# Substitutions in a minibinder against a cyclophilin-like domain

## Target and site

The target was a cyclophilin-like domain-containing protein from Sphingobacterium, possibly a single domain of it.

Target sequence: MKLKITKGDKVITAILYENPTTKDFIAQLPLNVDMEDFAGKEKIFYPPKKLSTTERKAVSDPKIGDINVYAPWGNIAIFYGSYSGSRDLIRIGKITEGMDVINVTGTVKNVYFELLEQ

Starting minibinder, 88 residues: NNGPPSPAERAALLARKAELQALIAVSLEMVEEIIAEIEERAARAEEEGNEDEEVYFTDEEFRRIRILGLIQLPLNRQINVIEEALAQ

Structure prediction before any mutation:
């Protein structure tokens, strides 16, 4: 499954993995959100409806471009910095192109998420 | 406030933004210190031939990073408001 993320004229592409958490995220697309900076490593937002977090697989080495869910809070986190993993992260996808749009300081406003047909 | 800020108001907004950015920078430095600690543990595990061991934040390290990130959110939100005012 492919995800298209649009900020103004700039396009970001990602792949999405198949799992219950990702299915719940896909069911809420399209979305327009502001992505907030978190810890200098992540851009985060909360989807309008909660995601299933019952199927967890620890993420020991989150990488730049990873799209994860932080289970205790239920937010989407797109990593633009790397640090060690947490047992509470759930992988849902990764950025394949356009990471430079996300790797900026501060809030990234008016970001449009949509599923591309496979 | 429907009009663009005066030159004096713009200067004040920029000064406040700089103060907020400095506070965020301190929080980010503290996050980097915690990350350096776990990277040292990961490097030691690899040197000892235990590279297959998964290295995670301790509960305390994880909580500290989450708290530091939570502190940054309202500061960045205030910056967003300032930036909107400056863009008028």
């Amino acid at each position: 499954m492919k995800l298209k993320i649009t900020k103004g004229d700039k396009v970001i592409t990602a792949i999405l993995y198949e799992n219950p958490t990702t299915k719940d995220f896909i069911a809420q697309l399209p979305l327009n959100v502001d992505m907030e900076d978190f810890a200098g490593k992540e851009k985060i937002f909360y989807p309008p409806k909660k995601l299933s977090t019952t199927e967890r697989k620890a993420v020991s080495d989150p990488k730049i471009g990873d799209i994860n869910v932080y289970a205790p809070w239920g937010n989407i986190a797109i990593f633009y910095g790397s640090y060690s993993g947490s047992r509470d992260l759930i992988r849902i996808g990764k950025i394949t192109e356009g990471m430079d749009v996300i790797n900026v300081t501060g809030t990234v406003k008016n970001v449009y998420f949509e599923l591309l047909e496979q | 406030n429907n009009g663009p800020p005066s030159p004096a108001e713009r200067a004040a907004l920029l000064a406040r933004k700089a103060e907020l950015q400095a506070l965020i920078a301190v929080s980010l430095e503290m996050v980097e210190e915690i990350i350096a600690e776990i990277e040292e543990r990961a490097a030691r595990a690899e040197e000892e031939g235990n590279e297959d061991e998964e290295v995670y934040f301790t509960d305390e390290e994880f909580r500290r990073i989450r708290i530091l990130g939570l502190i940054q959110l309202p500061l960045n939100r205030q910056i967003n408001v300032i930036e909107e005012a400056l863009a008028q």

The target site combined strand residues, including E36, F38, K41, E42 and Y70, with loop residues, including A39, G40, A58 to S60, W73, Y83 to D88, T107 and K109. The binder met it with two helices and their connecting loop. All structures and outcomes were computed, and none was measured experimentally. Each step altered the best design so far, the incumbent, and was compared with it.

## Step 1: L73->V/N76->Q

The binder with L73->V/N76->Q was predicted to underperform the incumbent by a wide margin. In helix 2, L73 had rested against target E36 and F38, while N76 grazed target D37 and G106. The variant yielded no reliable pose. Valine is shorter than leucine and less suited to helices, a possible cause, but neither substitution was isolated.

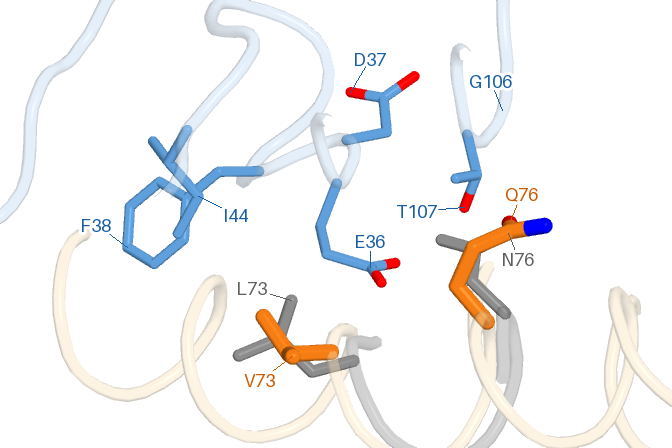
L73->V/N76->Q near target E36, D37, F38 and G106, with old side chains gray, new ones orange and target residues blue. The close-ups each come from a single predicted structure, whose polar contacts are dashed; the text counts only contacts that most of the models share.

## Step 2: R66->L/L70->N

Given R66->L/L70->N, the binder was expected to bind about as well as before. R66 in helix 2 had contacted target F38, Y70 and W73, with a salt bridge to E42 and a hydrogen bond to Y83. Leucine kept only F38 and W73, and the binder's new N70 retained W73 but lost F38. New bonds from binder F57 and D59 to target R87 may have compensated. The incumbent stayed.

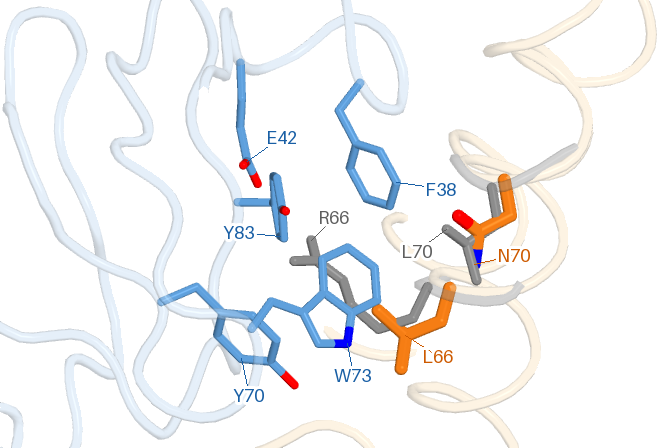
R66->L/L70->N beside target F38, E42, Y70, W73 and Y83.

## Step 3: E32->R/I35->A

Bearing E32->R/I35->A, the binder had far weaker predicted binding. In helix 1, E32 had formed a salt bridge with target K41, and I35 had leaned on target Y83. The variant could not be placed with confidence. Charge repulsion from the lysine, lost nonpolar contact or both could have been responsible.

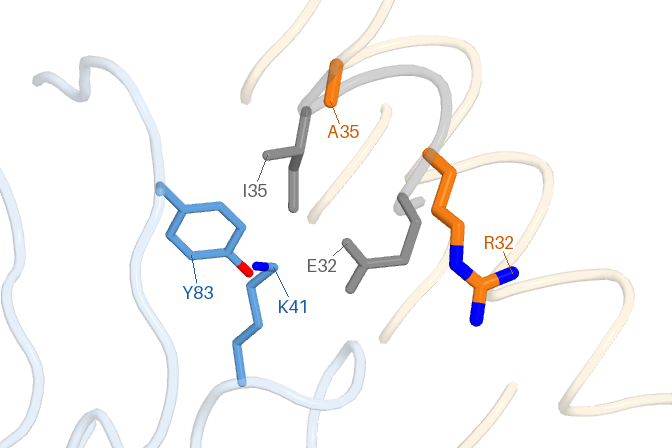
E32->R/I35->A with target K41 and Y83.

## Step 4: Q72->M/E84->L

When introduced, Q72->M/E84->L severely impaired predicted binding. In helix 2, Q72 had hydrogen-bonded to the backbone of target A39, and E84 had paired with target K109. No dependable pose emerged. Neither nonpolar replacement could make those bonds, though their shares of the loss were unknown.

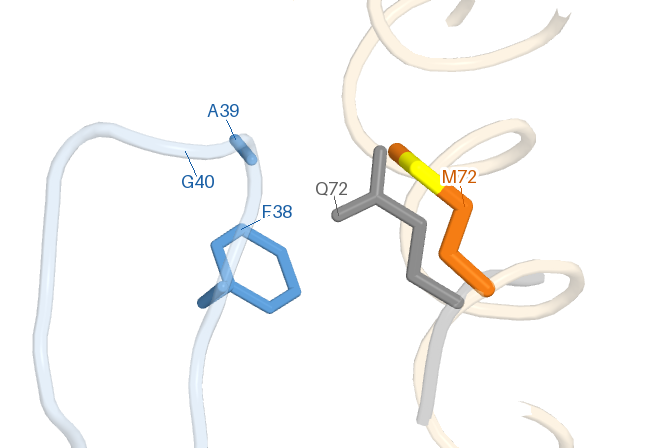
Q72->M near target F38, A39 and G40, with the variant overlaid on the incumbent's pose.

## Step 5: F57->L

The binder with F57->L roughly matched the incumbent in predicted binding and was not kept. Leucine at this loop position touched target Y83 and S84 as phenylalanine had, suggesting that the ring was dispensable. Binder I65 gained contact with target Y83, while binder I38 and Y56 lost some contact with the same target loop.

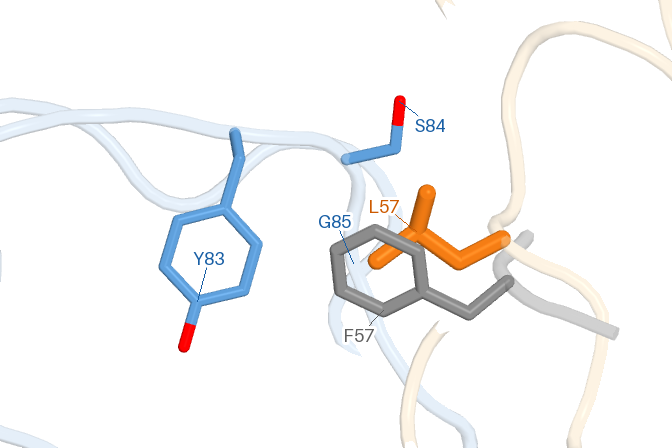
F57->L against target Y83, S84 and G85.

## Step 6: I35->T

With I35->T, the binder was expected to bind much as before, and the incumbent remained. The smaller, more polar threonine in helix 1 only brushed target K41, S82 and Y83, while the backbone of binder V55 gained a hydrogen bond to target S84. Isoleucine's firmer contact with Y83 was apparently not essential.

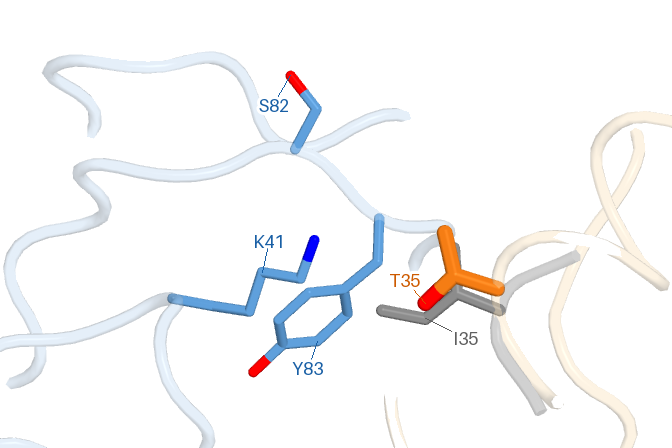
I35->T near target K41, S82 and Y83.

## Step 7: E40->A/F62->D

Bearing E40->A/F62->D, the binder was predicted to bind more strongly and became the incumbent. Position 40 in helix 1 had no persistent target contact either way. In helix 2, F62 had lain against target Y70 and S86; aspartate instead hydrogen-bonded to Y70, despite the nearby negative charge of target D88. Binder E53 gained a salt bridge to target R87, V55 a backbone hydrogen bond with target G85, and I65 contact with target Y83. A better-seated binder loop may explain the gain, but neither substitution could be credited alone.

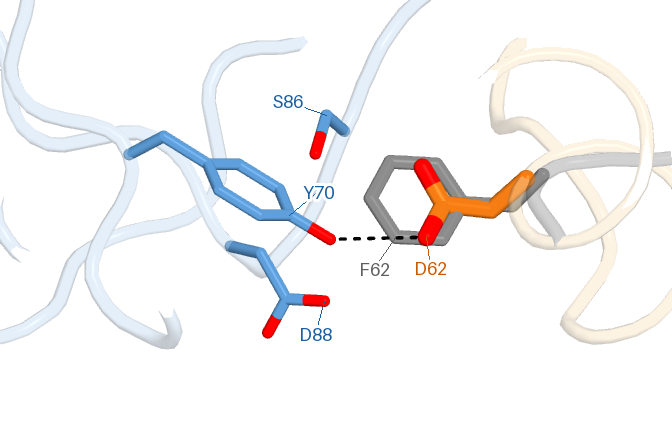
F62->D among target Y70, S86 and D88.

## Step 8: Y56->F/E84->D

Introducing Y56->F/E84->D had little effect on predicted binding, and the pair was not retained. Like tyrosine, the loop phenylalanine contacted target A58, S60 and G85 to R87, suggesting that the hydroxyl mattered little. The shorter D84 still paired with target K109. The contacts newly gained by binder E53, V55 and I65 disappeared without evident net cost.

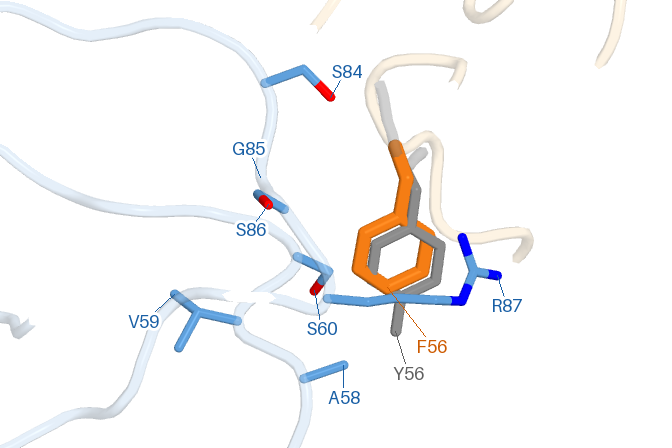
Y56->F beside target A58, S60 and G85 to R87.

## Step 9: N80->D

The binder with N80->D was predicted to perform on a par with the incumbent, which stayed. Aspartate in helix 2 preserved the hydrogen bond to target T107 but lost contact with target K109. The added negative charge formed no salt bridge with that lysine.

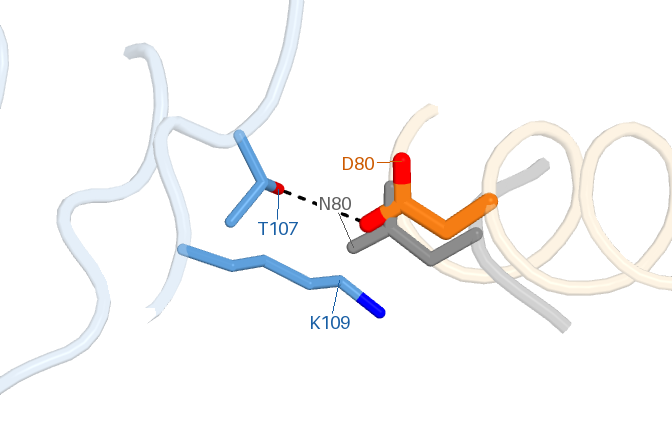
N80->D with target T107 and K109.

## Step 10: L28->N/N80->D

Given L28->N/N80->D, the binder was expected to bind better, and it replaced the incumbent. L28 in helix 1 had rested on target A39, whereas asparagine only skimmed A39 and G40. D80 kept both the T107 hydrogen bond and the K109 contact, and binder Q72 lost its hydrogen bond to target A39. Since N80->D alone had been neutral, the gain pointed to L28->N, by itself or in combination. The contacts did not explain it.

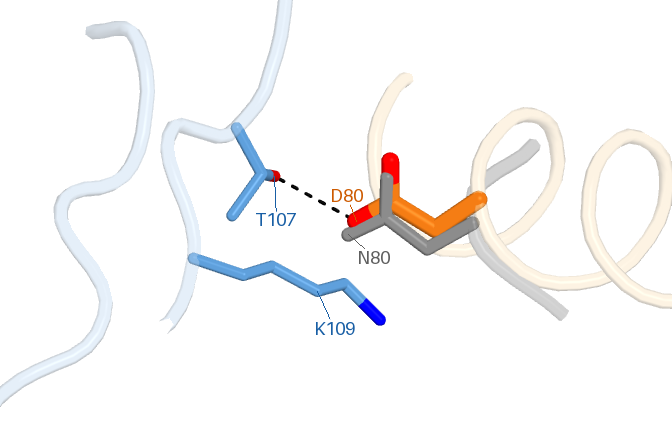
N80->D next to target T107 and K109.

## Step 11: I65->L/R66->Y

Bearing I65->L/R66->Y, the binder had much weaker predicted binding. In helix 2, I65 had touched target Y83, while R66 lay against target F38, Y70 and W73 and paired with E42. No trustworthy pose was obtained. Leucine at 66 had been tolerated in step 2, so the lost charge alone was an unlikely cause; a rigid tyrosine may have crowded the aromatic cluster, or I65->L may have contributed.

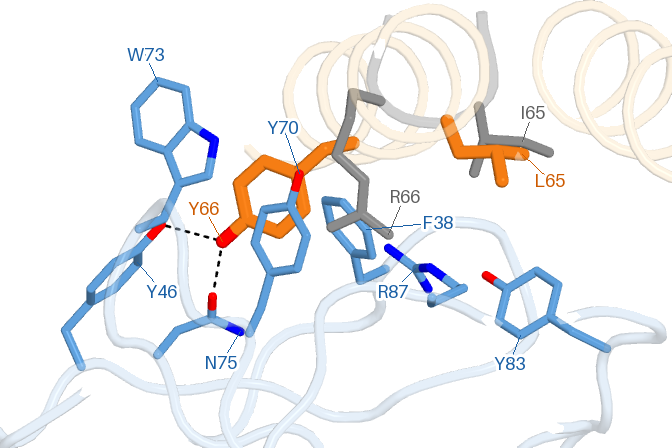
I65->L/R66->Y among target F38, Y70, W73 and Y83.

## Step 12: V55->Q/Q72->W

When introduced, V55->Q/Q72->W sharply reduced predicted binding. V55 in the loop had touched target S60 and shared a backbone hydrogen bond with G85, while Q72 lay against target A39. The variant's placement was uncertain. Glutamine may have unsettled the loop, or tryptophan may have been too bulky beside A39.

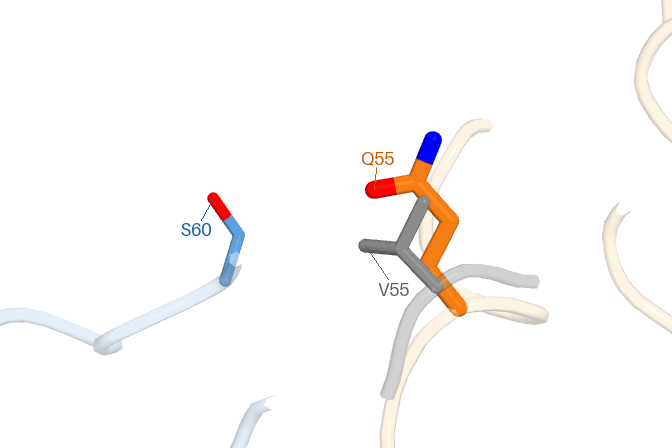
V55->Q near target S60.

## Step 13: E32->M/L70->N

The binder with E32->M/L70->N fell far below the incumbent in predicted binding. Methionine gave up the salt bridge to target K41 and scarcely reached that residue. N70 again kept target W73 but lost F38, and binder I65 lost target Y83. L70->N had been tolerated in step 2, which cast suspicion on the missing acid at 32, although the background and accompanying substitution differed.

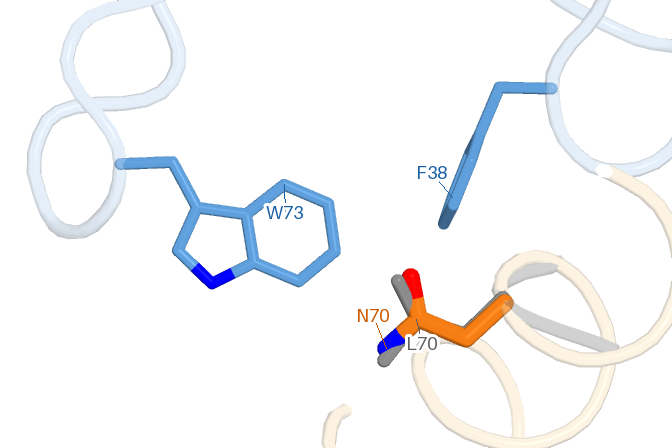
L70->N beside target F38 and W73.

## Step 14: E53->W

With E53->W, the binder was expected to bind far worse. The loop glutamate had formed a salt bridge with target R87, whereas tryptophan found no lasting contact. Binder D59 paired with R87 instead, but V55 lost its backbone bond to target G85 and Y56 lost target G85 and S86. The salt bridge had vanished harmlessly in step 8, so wider disturbance of the loop seemed the likelier cause.

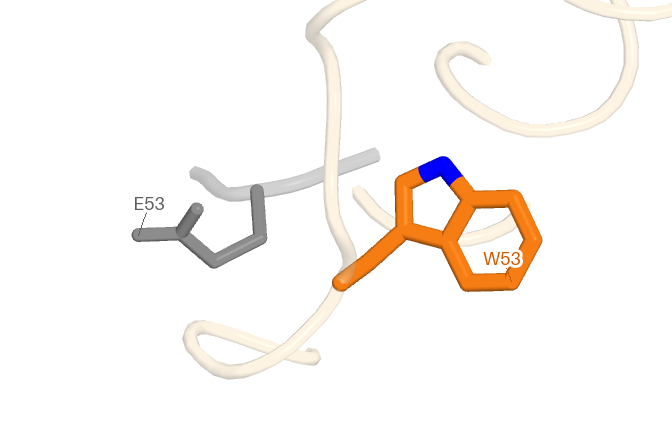
E53->W with the old binder overlaid on the new pose and no target residue near enough to draw.

## Step 15: D62->M/E84->Q

Bearing D62->M/E84->Q, the binder was predicted to bind less strongly. Methionine removed the like-charge pairing with target D88 but also the hydrogen bond to Y70, and only grazed Y70 and S86. Glutamine reduced the salt bridge with target K109 to a glancing contact. Either lost bond could have outweighed a new contact between binder L73 and target F38.

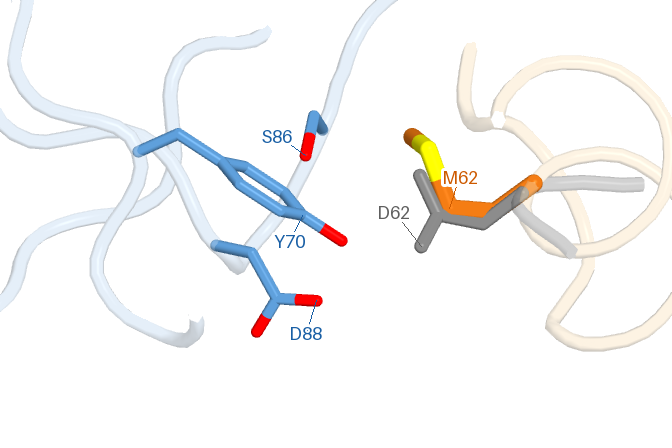
D62->M among target Y70, S86 and D88.

## Step 16: F57->L

Introduced into this incumbent, F57->L improved predicted binding and was carried forward. Leucine preserved the contacts with target Y83 and S84 and the backbone hydrogen bond with G85. Binder D62 now also nestled against target Y70, and L73 against target F38. The substitution had been neutral in step 5, so the smaller side chain may have let helix 2 settle only after the intervening changes.

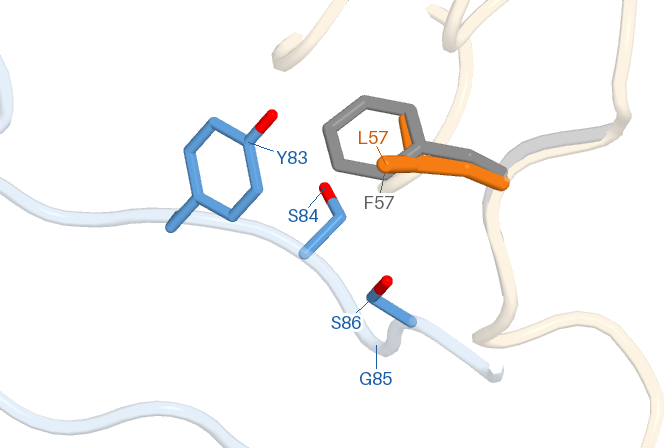
F57->L against target Y83 to S86.

## Step 17: Y56->D

The binder with Y56->D was predicted to underperform the incumbent greatly. Tyrosine had spanned target A58, S60 and G85 to R87; aspartate reached only S86, with which it formed a hydrogen bond. Binder V55 lost its bond to target G85, and binder R66 came near the like-charged target R87. Given the earlier tolerance of phenylalanine, the ring's broad surface appeared to be what mattered.

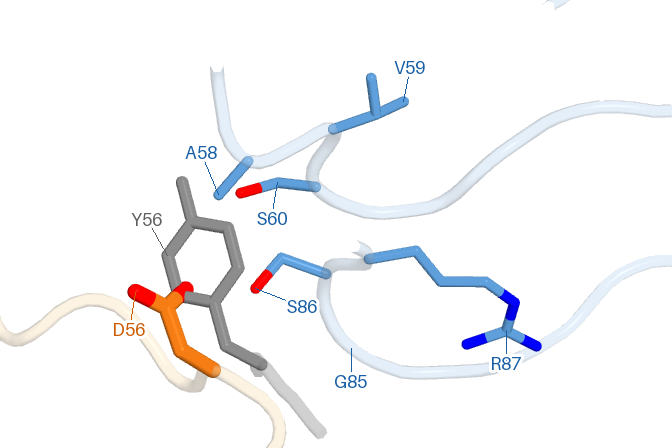
Y56->D beside target A58, S60 and G85 to R87.

## Step 18: A45->V/Q72->E

Given A45->V/Q72->E, the binder was expected to bind worse. Position 45 in helix 1 stayed clear of the target. E72 gained a hydrogen bond to the backbone of target A39, but binder N28 lost one it had acquired with the target G40 backbone. Binder V55 lost its bond to target G85, and D62 its close fit against target Y70. Valine's lower helix propensity or the new charge may have shifted the binder.

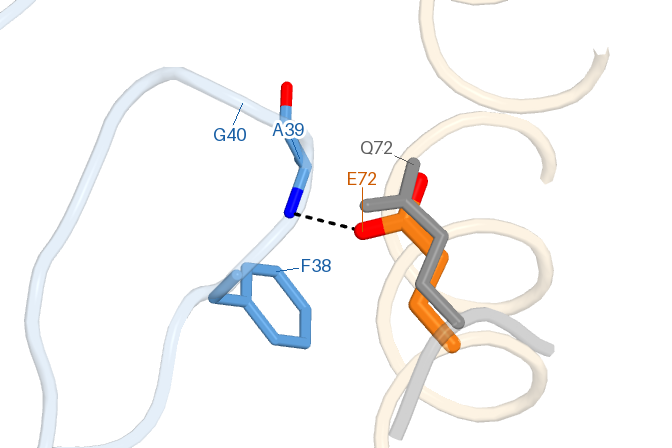
Q72->E near target F38, A39 and G40.

## Step 19: Y56->F/P74->G

Bearing Y56->F/P74->G, the binder had weaker predicted binding. F56 reproduced the tyrosine's contacts, and position 74 in helix 2 had no stable target contact either way. Binder Q72 gained hydrogen bonds to the target A39 and G40 backbone, while binder N28, V31 and D62 lost contacts with target G40, K41 and Y70, respectively. Since Y56->F had been tolerated in step 8, a helix loosened by glycine was the more plausible, though unproven, cause.

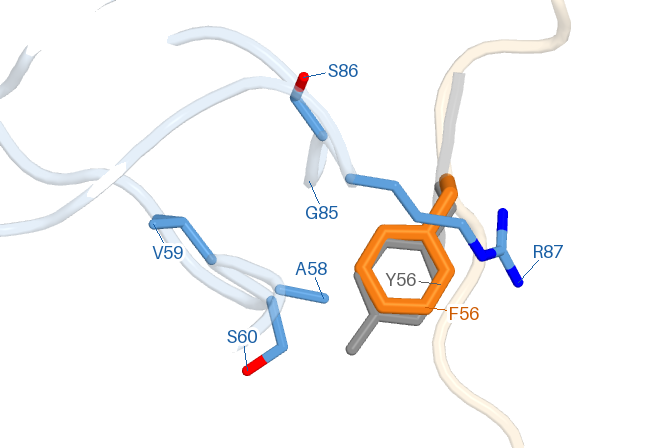
Y56->F alongside target A58, S60 and G85 to R87.

## The final design

The best design came from step 16 and carried L28->N/E40->A/F57->L/F62->D/N80->D. Its predicted binding was far better than that of the start, and its interface was modelled with confidence.

Final sequence: NNGPPSPAERAALLARKAELQALIAVSNEMVEEIIAEIEARAARAEEEGNEDEEVYLTDEEDRRIRILGLIQLPLNRQIDVIEEALAQ

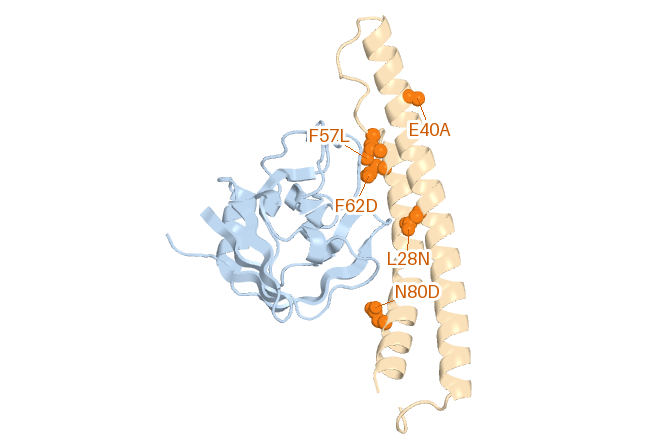
The final complex, with the target pale blue, the binder pale orange and side chains differing from the start as orange spheres.

## What the predictions favored

The predictions favored a binder loop lying closely along target Y83 to R87, with an aromatic ring at 56, leucine at 57 in the later background, and backbone hydrogen bonds from 55 and 57 to target G85. Nonpolar side chains at binder 35, 65, 70 and 73 covered target Y83, F38 and W73. Binder R66 joined that aromatic cluster and paired with target E42, although 35, 66 and 70 each tolerated a replacement in some context.

Around this core, the best design placed acids at 32 and 84 opposite target K41 and K109, and R77 opposite target E36. Small polar residues at 28, 62 and 80 hydrogen-bonded to target G40, Y70 and T107.

The clearest things to avoid were aspartate at 56 and tryptophan at 53. On the weaker evidence of paired substitutions, the predictions also disfavored removing the acids at 32, 62 or 84, shortening L73, replacing Q72 or P74, and placing tyrosine at 66.